# A minibinder against an SgcJ/EcaC family oxidoreductase

The target is an SgcJ/EcaC family oxidoreductase from Gammaproteobacteria.

Target sequence: MAHSTQVYDAIVAADQAFMAAFHQGNAAAVADLYSRDGQFLQPNGGFVKGRQAIRDTFQAIMDMGAKEIRLAALEVEDYGDTAAEIGTYVLEGDGGQVLDQGKFMVLWHRENGQWRLYRDMINSSMPAH

Starting binder sequence: SRAATRQLIEDVEFLLGRARKTGDRESIEMAERAIEAAERHVPKDDKKAQKIIRKAWREVREMLQ

Predicted structure:
């Protein structure tokens, strides 16, 4: 059965939209890609709930020097109006300096024909110093 | 799709580039996982993309030796 190919393509496109919004320095646009009750779950941080808090968090990340994020989708599982993604990220500052890299798991919700990040958990692979 | 294929190949090339630059285990593993994803999702009849995937496999396996 090939029904997961359509969802895979949609999630890859959503990742591209995320990267484009981030690369423009547009924290509001990044946050708009999350569900209204979406959560962004960082290592060593608290729960970031809802678009306003997510916007503030990405604005702070950008203000600290993050310029680009590169996402790669490794696995996408189709559960109907929910999809689970495993991927990698590389976060870069000026001159391509790696600020963080690791892997993520995202639960996506399909809302009015659009896939939005519902639960976004990241796990840094960088050494502890 | 052609767009998804293009993205997968870009991911492979980007992560291989990083693995070449850093040589660290995590960067090499990310490149390897991106190649696996491309292998699963890039159509088998896309000869250009499949050639890139085969070359990428050779490169990452040399890094893992």
């Amino acid at each position: 059965m090939a029904h997961s190919t359509q969802v895979y393509d949609a999630i890859v496109a959503a990742d591209q939209a995320f990267m484009a919004a981030f690369h423009q320095g547009n924290a509001a646009a990044v946050a708009d890609l999350y569900s209204r009750d979406g959560q962004f779950l960082q290592p060593n941080g608290g729960f970031v709930k809802g678009r306003q808090a997510i916007r503030d968090t990405f604005q702070a990340i950008m203000d600290m020097g993050a310029k680009e994020i590169r996402l790669a989708a490794l696995e996408v599982e189709d559960y109907g109006d929910t999809a689970a993604e495993i991927g990698t990220y590389v976060l870069e500052g000026d001159g391509g300096q790696v600020l963080d890299q690791g892997k993520f798991m995202v639960l996506w919700h399909r809302e009015n024909g659009q896939w939005r990040l519902y639960r976004d958990m990241i796990n840094s692979s960088m050494p502890a110093h | 799709s052609r767009a998804a294929t293009r993205q997968l190949i870009e991911d492979v090339e980007f992560l291989l580039g990083r693995a070449r630059k850093t040589g660290d285990r995590e960067s090499i593993e990310m490149a390897e996982r991106a190649i696996e994803a491309a292998e699963r999702h890039v159509p088998k009849d896309d000869k250009k993309a499949q050639k890139i995937i085969r070359k990428a496999w050779r490169e990452v396996r040399e890094m893992l030796q």

Every structure and binding effect described here is predicted by computation, and none has been measured.

## The two helices against the target

The first mutant changes F to W at position 14, in binder helix 1, and A to N at position 37, in helix 2. F14 rests on target R70 and V90, and A37 on target L74. The mutant ranks better, and both mutations are carried forward. The larger W14 also covers target A72, while N37 keeps L74 and forms hydrogen bonds to target Y8 and the A73 backbone. Nearby, binder L15 meets target T88 and binder E26 gains a salt bridge to target K103, though some other packing is lost. Either mutation could account for the gain.

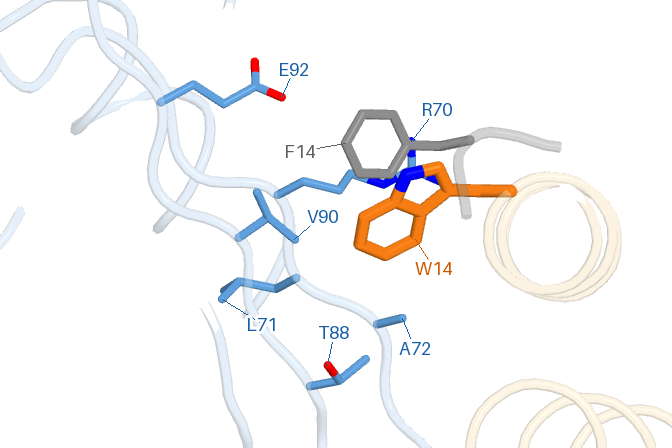
F to W at position 14 near target R70, A72 and V90, with the old side chain gray, the new one orange and target residues blue. Each close-up shows one of several predicted models, with close polar atoms joined by dashes; the text follows the consensus of the predictions, so the two can differ.

Helix 1 receives Q to F at position 7 and E to W at position 10. Q7 lies against target V12 and hydrogen-bonds to target Q16, while E10 only grazes target R70. The pair is predicted to be strongly deleterious, leaving no reliable binding mode. Phenylalanine cannot supply the hydrogen bond, and two bulky rings may crowd the interface.

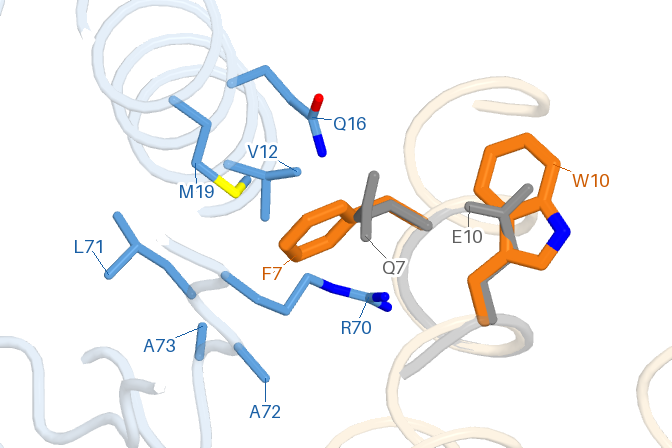
Q to F at position 7 and E to W at position 10, overlaid on the earlier pose near target V12, Q16 and R70.

Q to A at position 7 is paired with R to N at position 18. Q7 contacts target V12 and Q16, and R18 brushes target T88, V90 and Q101. This mutant ranks far worse and cannot be placed with confidence. Both side chains become shorter, so lost reach at either site is a plausible cause.

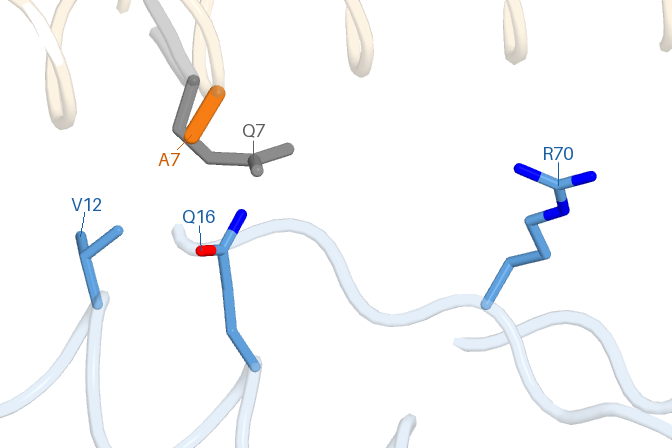
Q to A at position 7, with target V12, Q16 and R70.

Helix 2 takes M to H at position 30 and R to Y at position 40. M30 packs against target T88, whereas R40 has no lasting contact. The mutant is expected to be a much weaker binder, with an uncertain pose. A polar ring may substitute poorly for flexible, nonpolar methionine, although Y40 could also contribute.

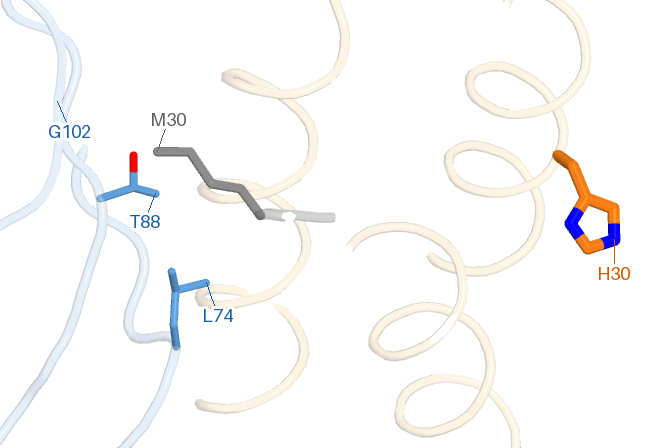
M to H at position 30, overlaid on the earlier pose beside target L74, T88 and G102.

Another mutant combines E to A at position 10 with R to I at position 33. E10 skims target R70, while R33 lies along target L74 and forms a salt bridge with target E75. The combination is predicted to diminish binding sharply, and no dependable complex emerges. Loss of the salt bridge is a likely reason, but it is not tested separately.

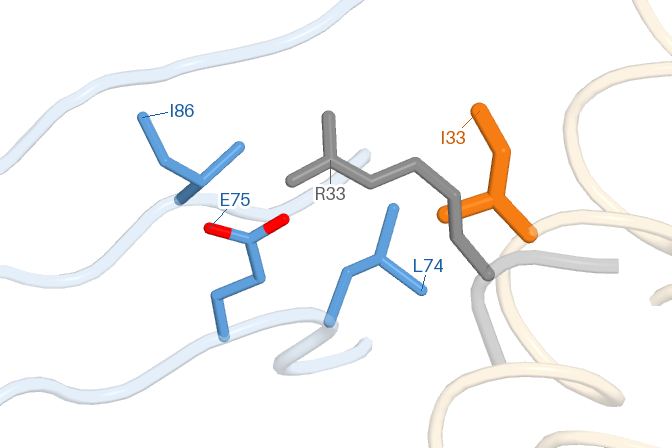
R to I at position 33, with target L74, E75 and I86.

## Around the target's strands

A to E at position 3 accompanies N to F at position 37. A3 makes no persistent contact, and N37 touches target L74 and hydrogen-bonds to target Y8 and A73. The mutant is predicted to bind better and becomes the best design so far, retaining both mutations. E3 also stays clear of the target, but F37 spreads across target A73, L74, E75 and V76. This broad packing may outweigh the lost hydrogen bonds.

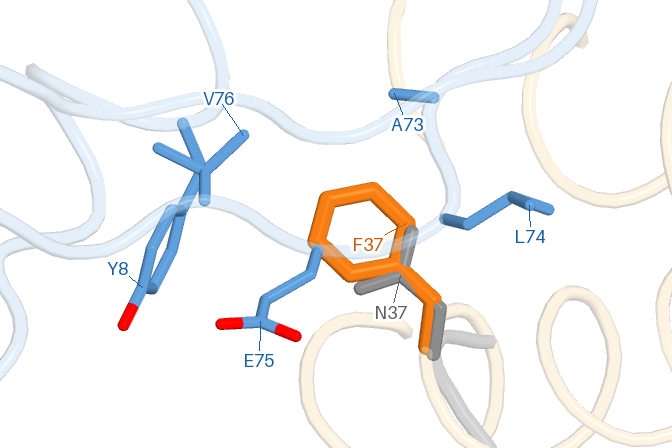
N to F at position 37, with target Y8 and A73 through V76.

A single mutation, M to Q at position 30, replaces the side chain lying on target T88. It ranks far worse, with no trustworthy pose. Glutamine is about as long as methionine, which suggests that the site needs nonpolar character and that burying an amide here is costly.

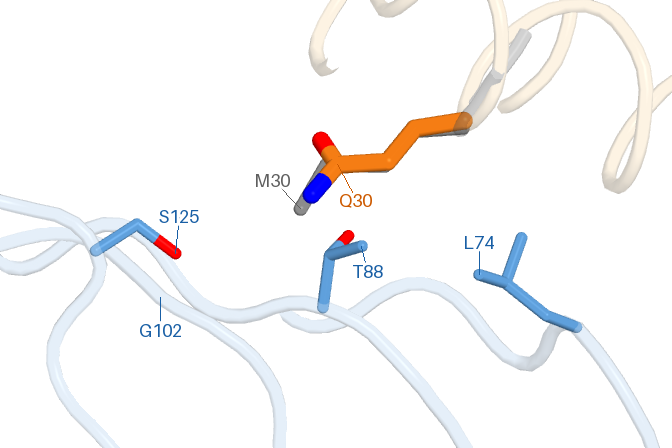
M to Q at position 30, with target L74, T88, G102 and S125.

E to N at position 26 is combined with F to Y at position 37. E26 makes a salt bridge to target K103 and a hydrogen bond to target S125, and F37 covers target A73 through V76. The mutant is predicted to bind far worse, and its placement is unresolved. Asparagine removes the charge, while the tyrosine hydroxyl may be hard to accommodate. Either could be responsible.

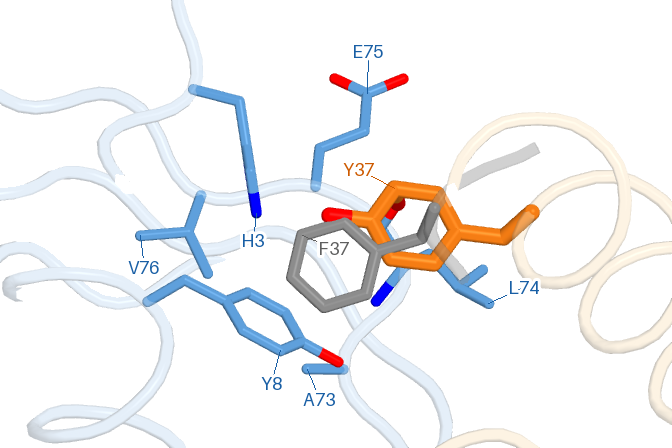
F to Y at position 37, with target H3, Y8 and A73 through V76.

R to M at position 18 comes with E to D at position 26. R18 lightly touches target V90 and Q101, and E26 engages target K103 and S125. The pair is predicted to be deleterious. M18 settles against V90, but D26 holds no stable contact. Aspartate keeps the charge yet appears too short to reach these partners, though the mutation at position 18 may share the cost.

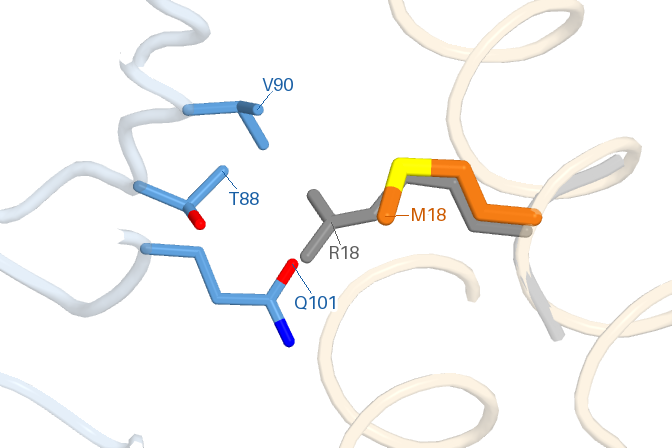
R to M at position 18, with target T88, V90 and Q101.

F to N at position 37 exchanges the ring on target A73 through V76 for the earlier amide, leaving binder E3 in place. This mutant ranks worse. N37 recovers its hydrogen bonds to target Y8 and A73 and packs against Y8 and L74, but no longer covers E75 or V76. The comparison isolates a benefit of phenylalanine, probably from its wider nonpolar surface.

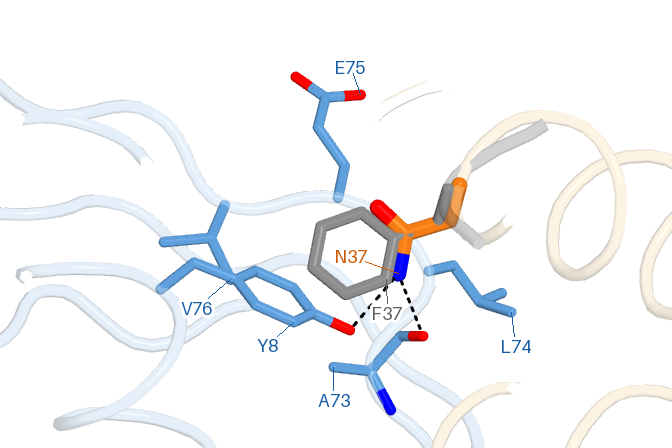
F to N at position 37, with target Y8 and A73 through V76.

## Packing positions and the binder's N-terminus

L to I at position 15 reshapes a helix 1 side chain that rests on target T88. The mutation is predicted to diminish binding. I15 still touches T88, but binder A4 loses its packing against target D9. Isoleucine branches next to the backbone and favors helices less than leucine does, so it may subtly disturb how the helix sits.

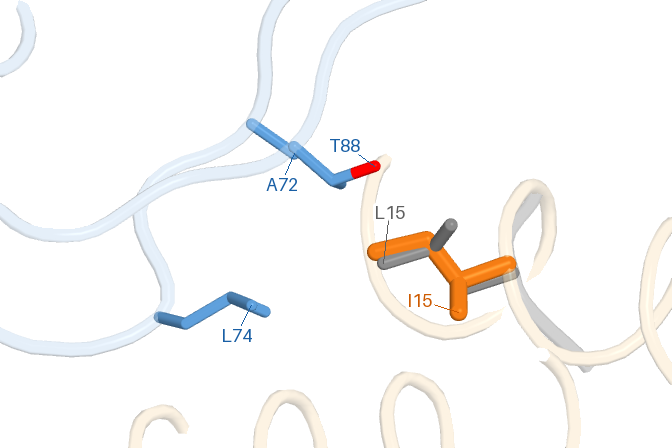
L to I at position 15, with target A72, L74 and T88.

T to D at position 5 alters a residue near the start of helix 1 that has no regular target contact. The mutant is expected to be a stronger binder, and D5 joins the best design so far. It only grazes target Y8, so contacts do little to explain the gain. A negative charge near a helix's N-terminus can stabilize it, which may apply here.

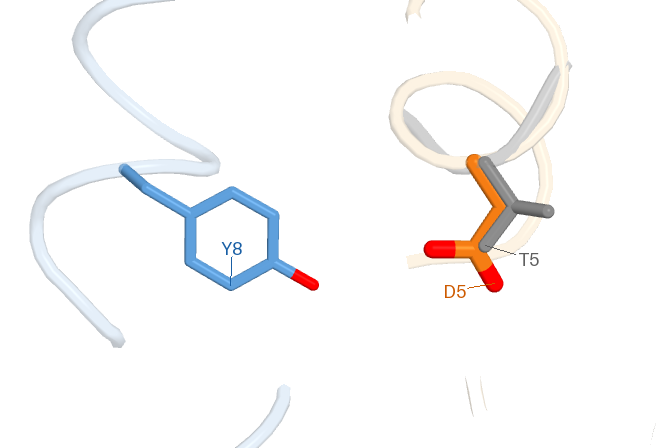
T to D at position 5, with target Y8.

F to R at position 37 puts a charged side chain where the ring covers target A73 through V76. It ranks far worse, and the binder finds no convincing pose. Although target E75 is nearby, the patch seems to favor nonpolar packing over a partly buried charge.

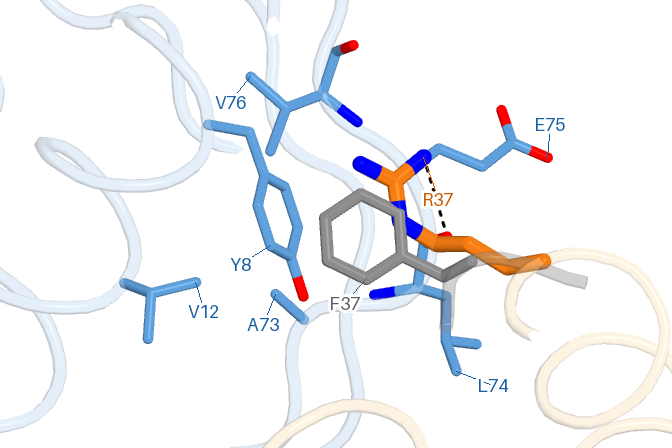
F to R at position 37, with target Y8, V12 and A73 through V76.

S to W at position 1 is made together with R to K at position 33. The S1 backbone hydrogen-bonds to target D9, and R33 contacts target L74 and E75. The mutant is predicted to bind worse. K33 preserves both the packing and the salt bridge, while W1 makes no consistent contact. The lost terminal hydrogen bond may matter, but lysine could also be a poorer partner than arginine.

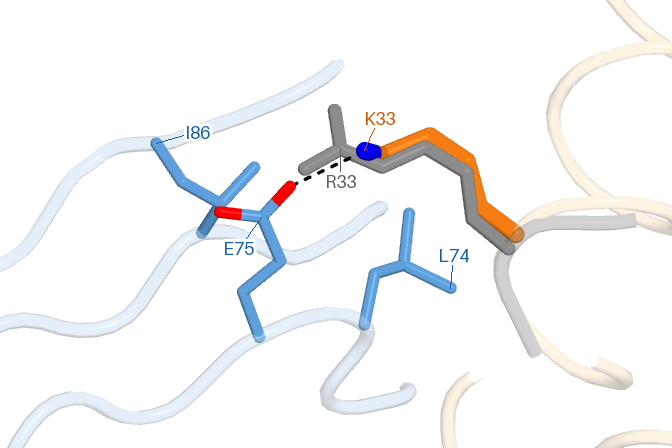
R to K at position 33, with target L74, E75 and I86.

A to I at position 34 enlarges a helix 2 residue that just reaches target L74. The mutation is predicted to be strongly deleterious. I34 packs against L74, and binder A4 gains a backbone hydrogen bond to target Y8, so the contacts do not explain the loss. The branched side chain may strain a space suited to alanine.

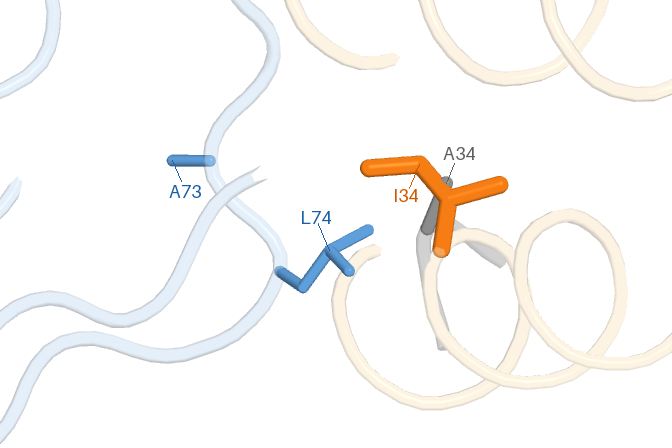
A to I at position 34, with target A73 and L74.

## The target's N-terminal helix and neighboring strands

H to W at position 41 replaces a helix 2 residue that leans on target Y8 and makes a backbone hydrogen bond to it. The mutation is predicted to be neutral and is not retained. W41 packs against target H3, S4, T5 and Y8, but the hydrogen bond disappears, as does packing between binder A4 and target D9. Gains and losses may cancel.

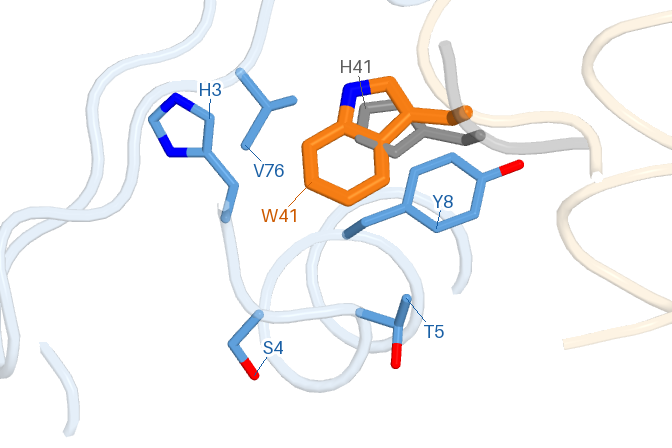
H to W at position 41, with target H3, S4, T5 and Y8.

Q to A at position 7 is paired with M to A at position 30. Q7 contacts target V12 and Q16, and M30 contacts target T88. The mutant is expected to be a far weaker binder, without a well-defined pose. Trimming both side chains probably removes support from both helices, though their shares cannot be separated.

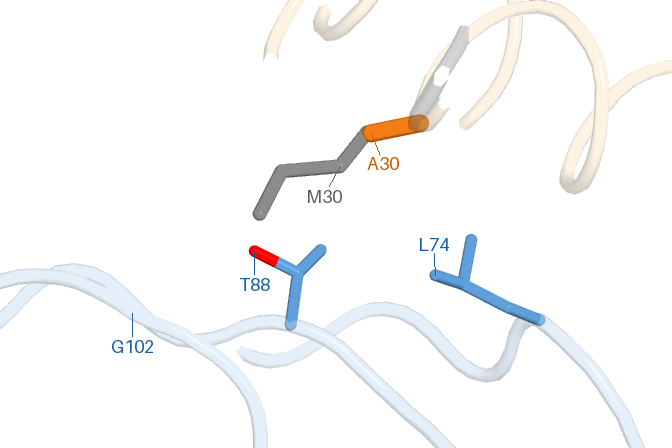
M to A at position 30, overlaid on the earlier pose beside target L74, T88 and G102.

F to L at position 37 substitutes a smaller hydrophobic group for the ring spanning target A73 through V76. The mutant ranks worse. L37 touches target Y8, A73 and L74 but misses E75 and V76, suggesting that reach and shape matter alongside hydrophobicity.

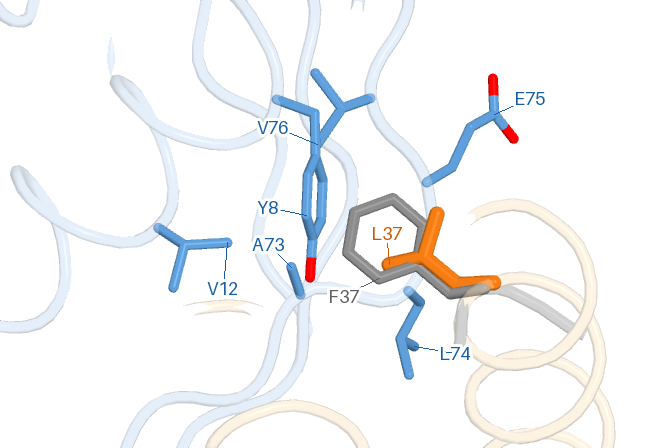
F to L at position 37, with target Y8, V12 and A73 through V76.

L to F at position 8 enlarges a helix 1 residue in faint contact with target Y8 and V12. The mutation is predicted to diminish binding greatly. F8 packs against V12, but the binder shifts, and its R18 loses a hydrogen bond to target Q101. The ring may act as a wedge that displaces the helix.

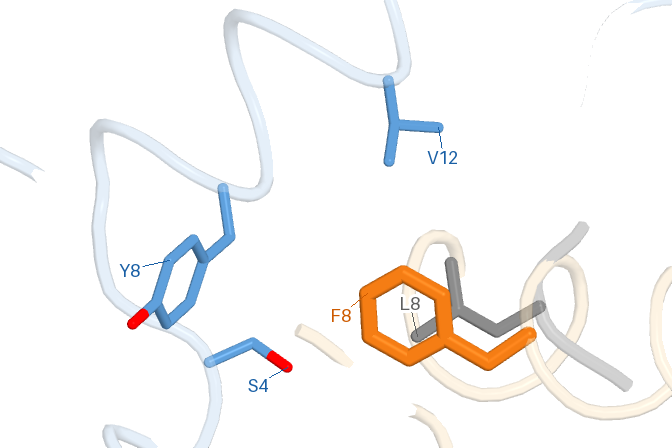
L to F at position 8, with target S4, Y8 and V12.

## The interface as a whole

The best design overall carries A to E at position 3, T to D at position 5, F to W at position 14 and A to F at position 37. It ranks far better than the starting binder, and its interface is predicted with confidence.

Final binder sequence: SREADRQLIEDVEWLLGRARKTGDRESIEMAERAIEFAERHVPKDDKKAQKIIRKAWREVREMLQ

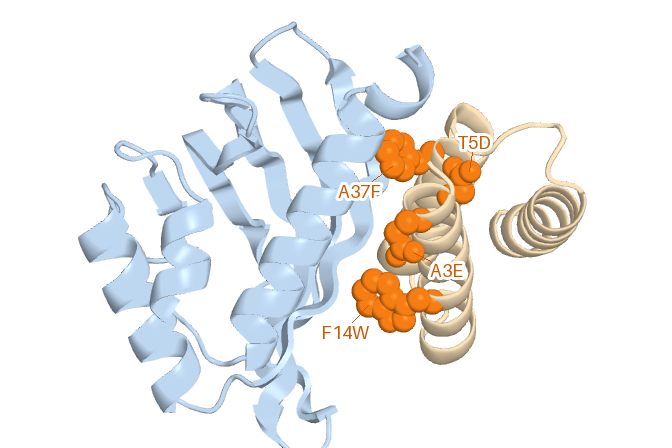
The final complex, with the target pale blue, the binder pale orange and side chains that differ from the start as orange spheres.

The predictions favor nonpolar side chains laid across the target's strands. Binder F37, on target A73 through V76, is preferred to asparagine, leucine and arginine. On target T88, binder M30 is preferred to glutamine and L15 to isoleucine. Binder W14 covers target R70, A72 and V90, although its benefit is never isolated.

Around this packing, the predictions favor polar side chains long enough to reach their partners: binder Q7 for target Q16, R18 for Q101, E26 for K103 and S125, and R33 for E75. These preferences rest on double mutants and are less certain. Binder D11 also pairs with target R70 but is never varied. At the edges, aspartate is favored at binder position 5, and position 41 accepts histidine or tryptophan.

The predictions argue against extra bulk at binder positions 8 and 34, a polar side chain at 30, positive charge at 37, and shortening the side chains that form hydrogen bonds and salt bridges.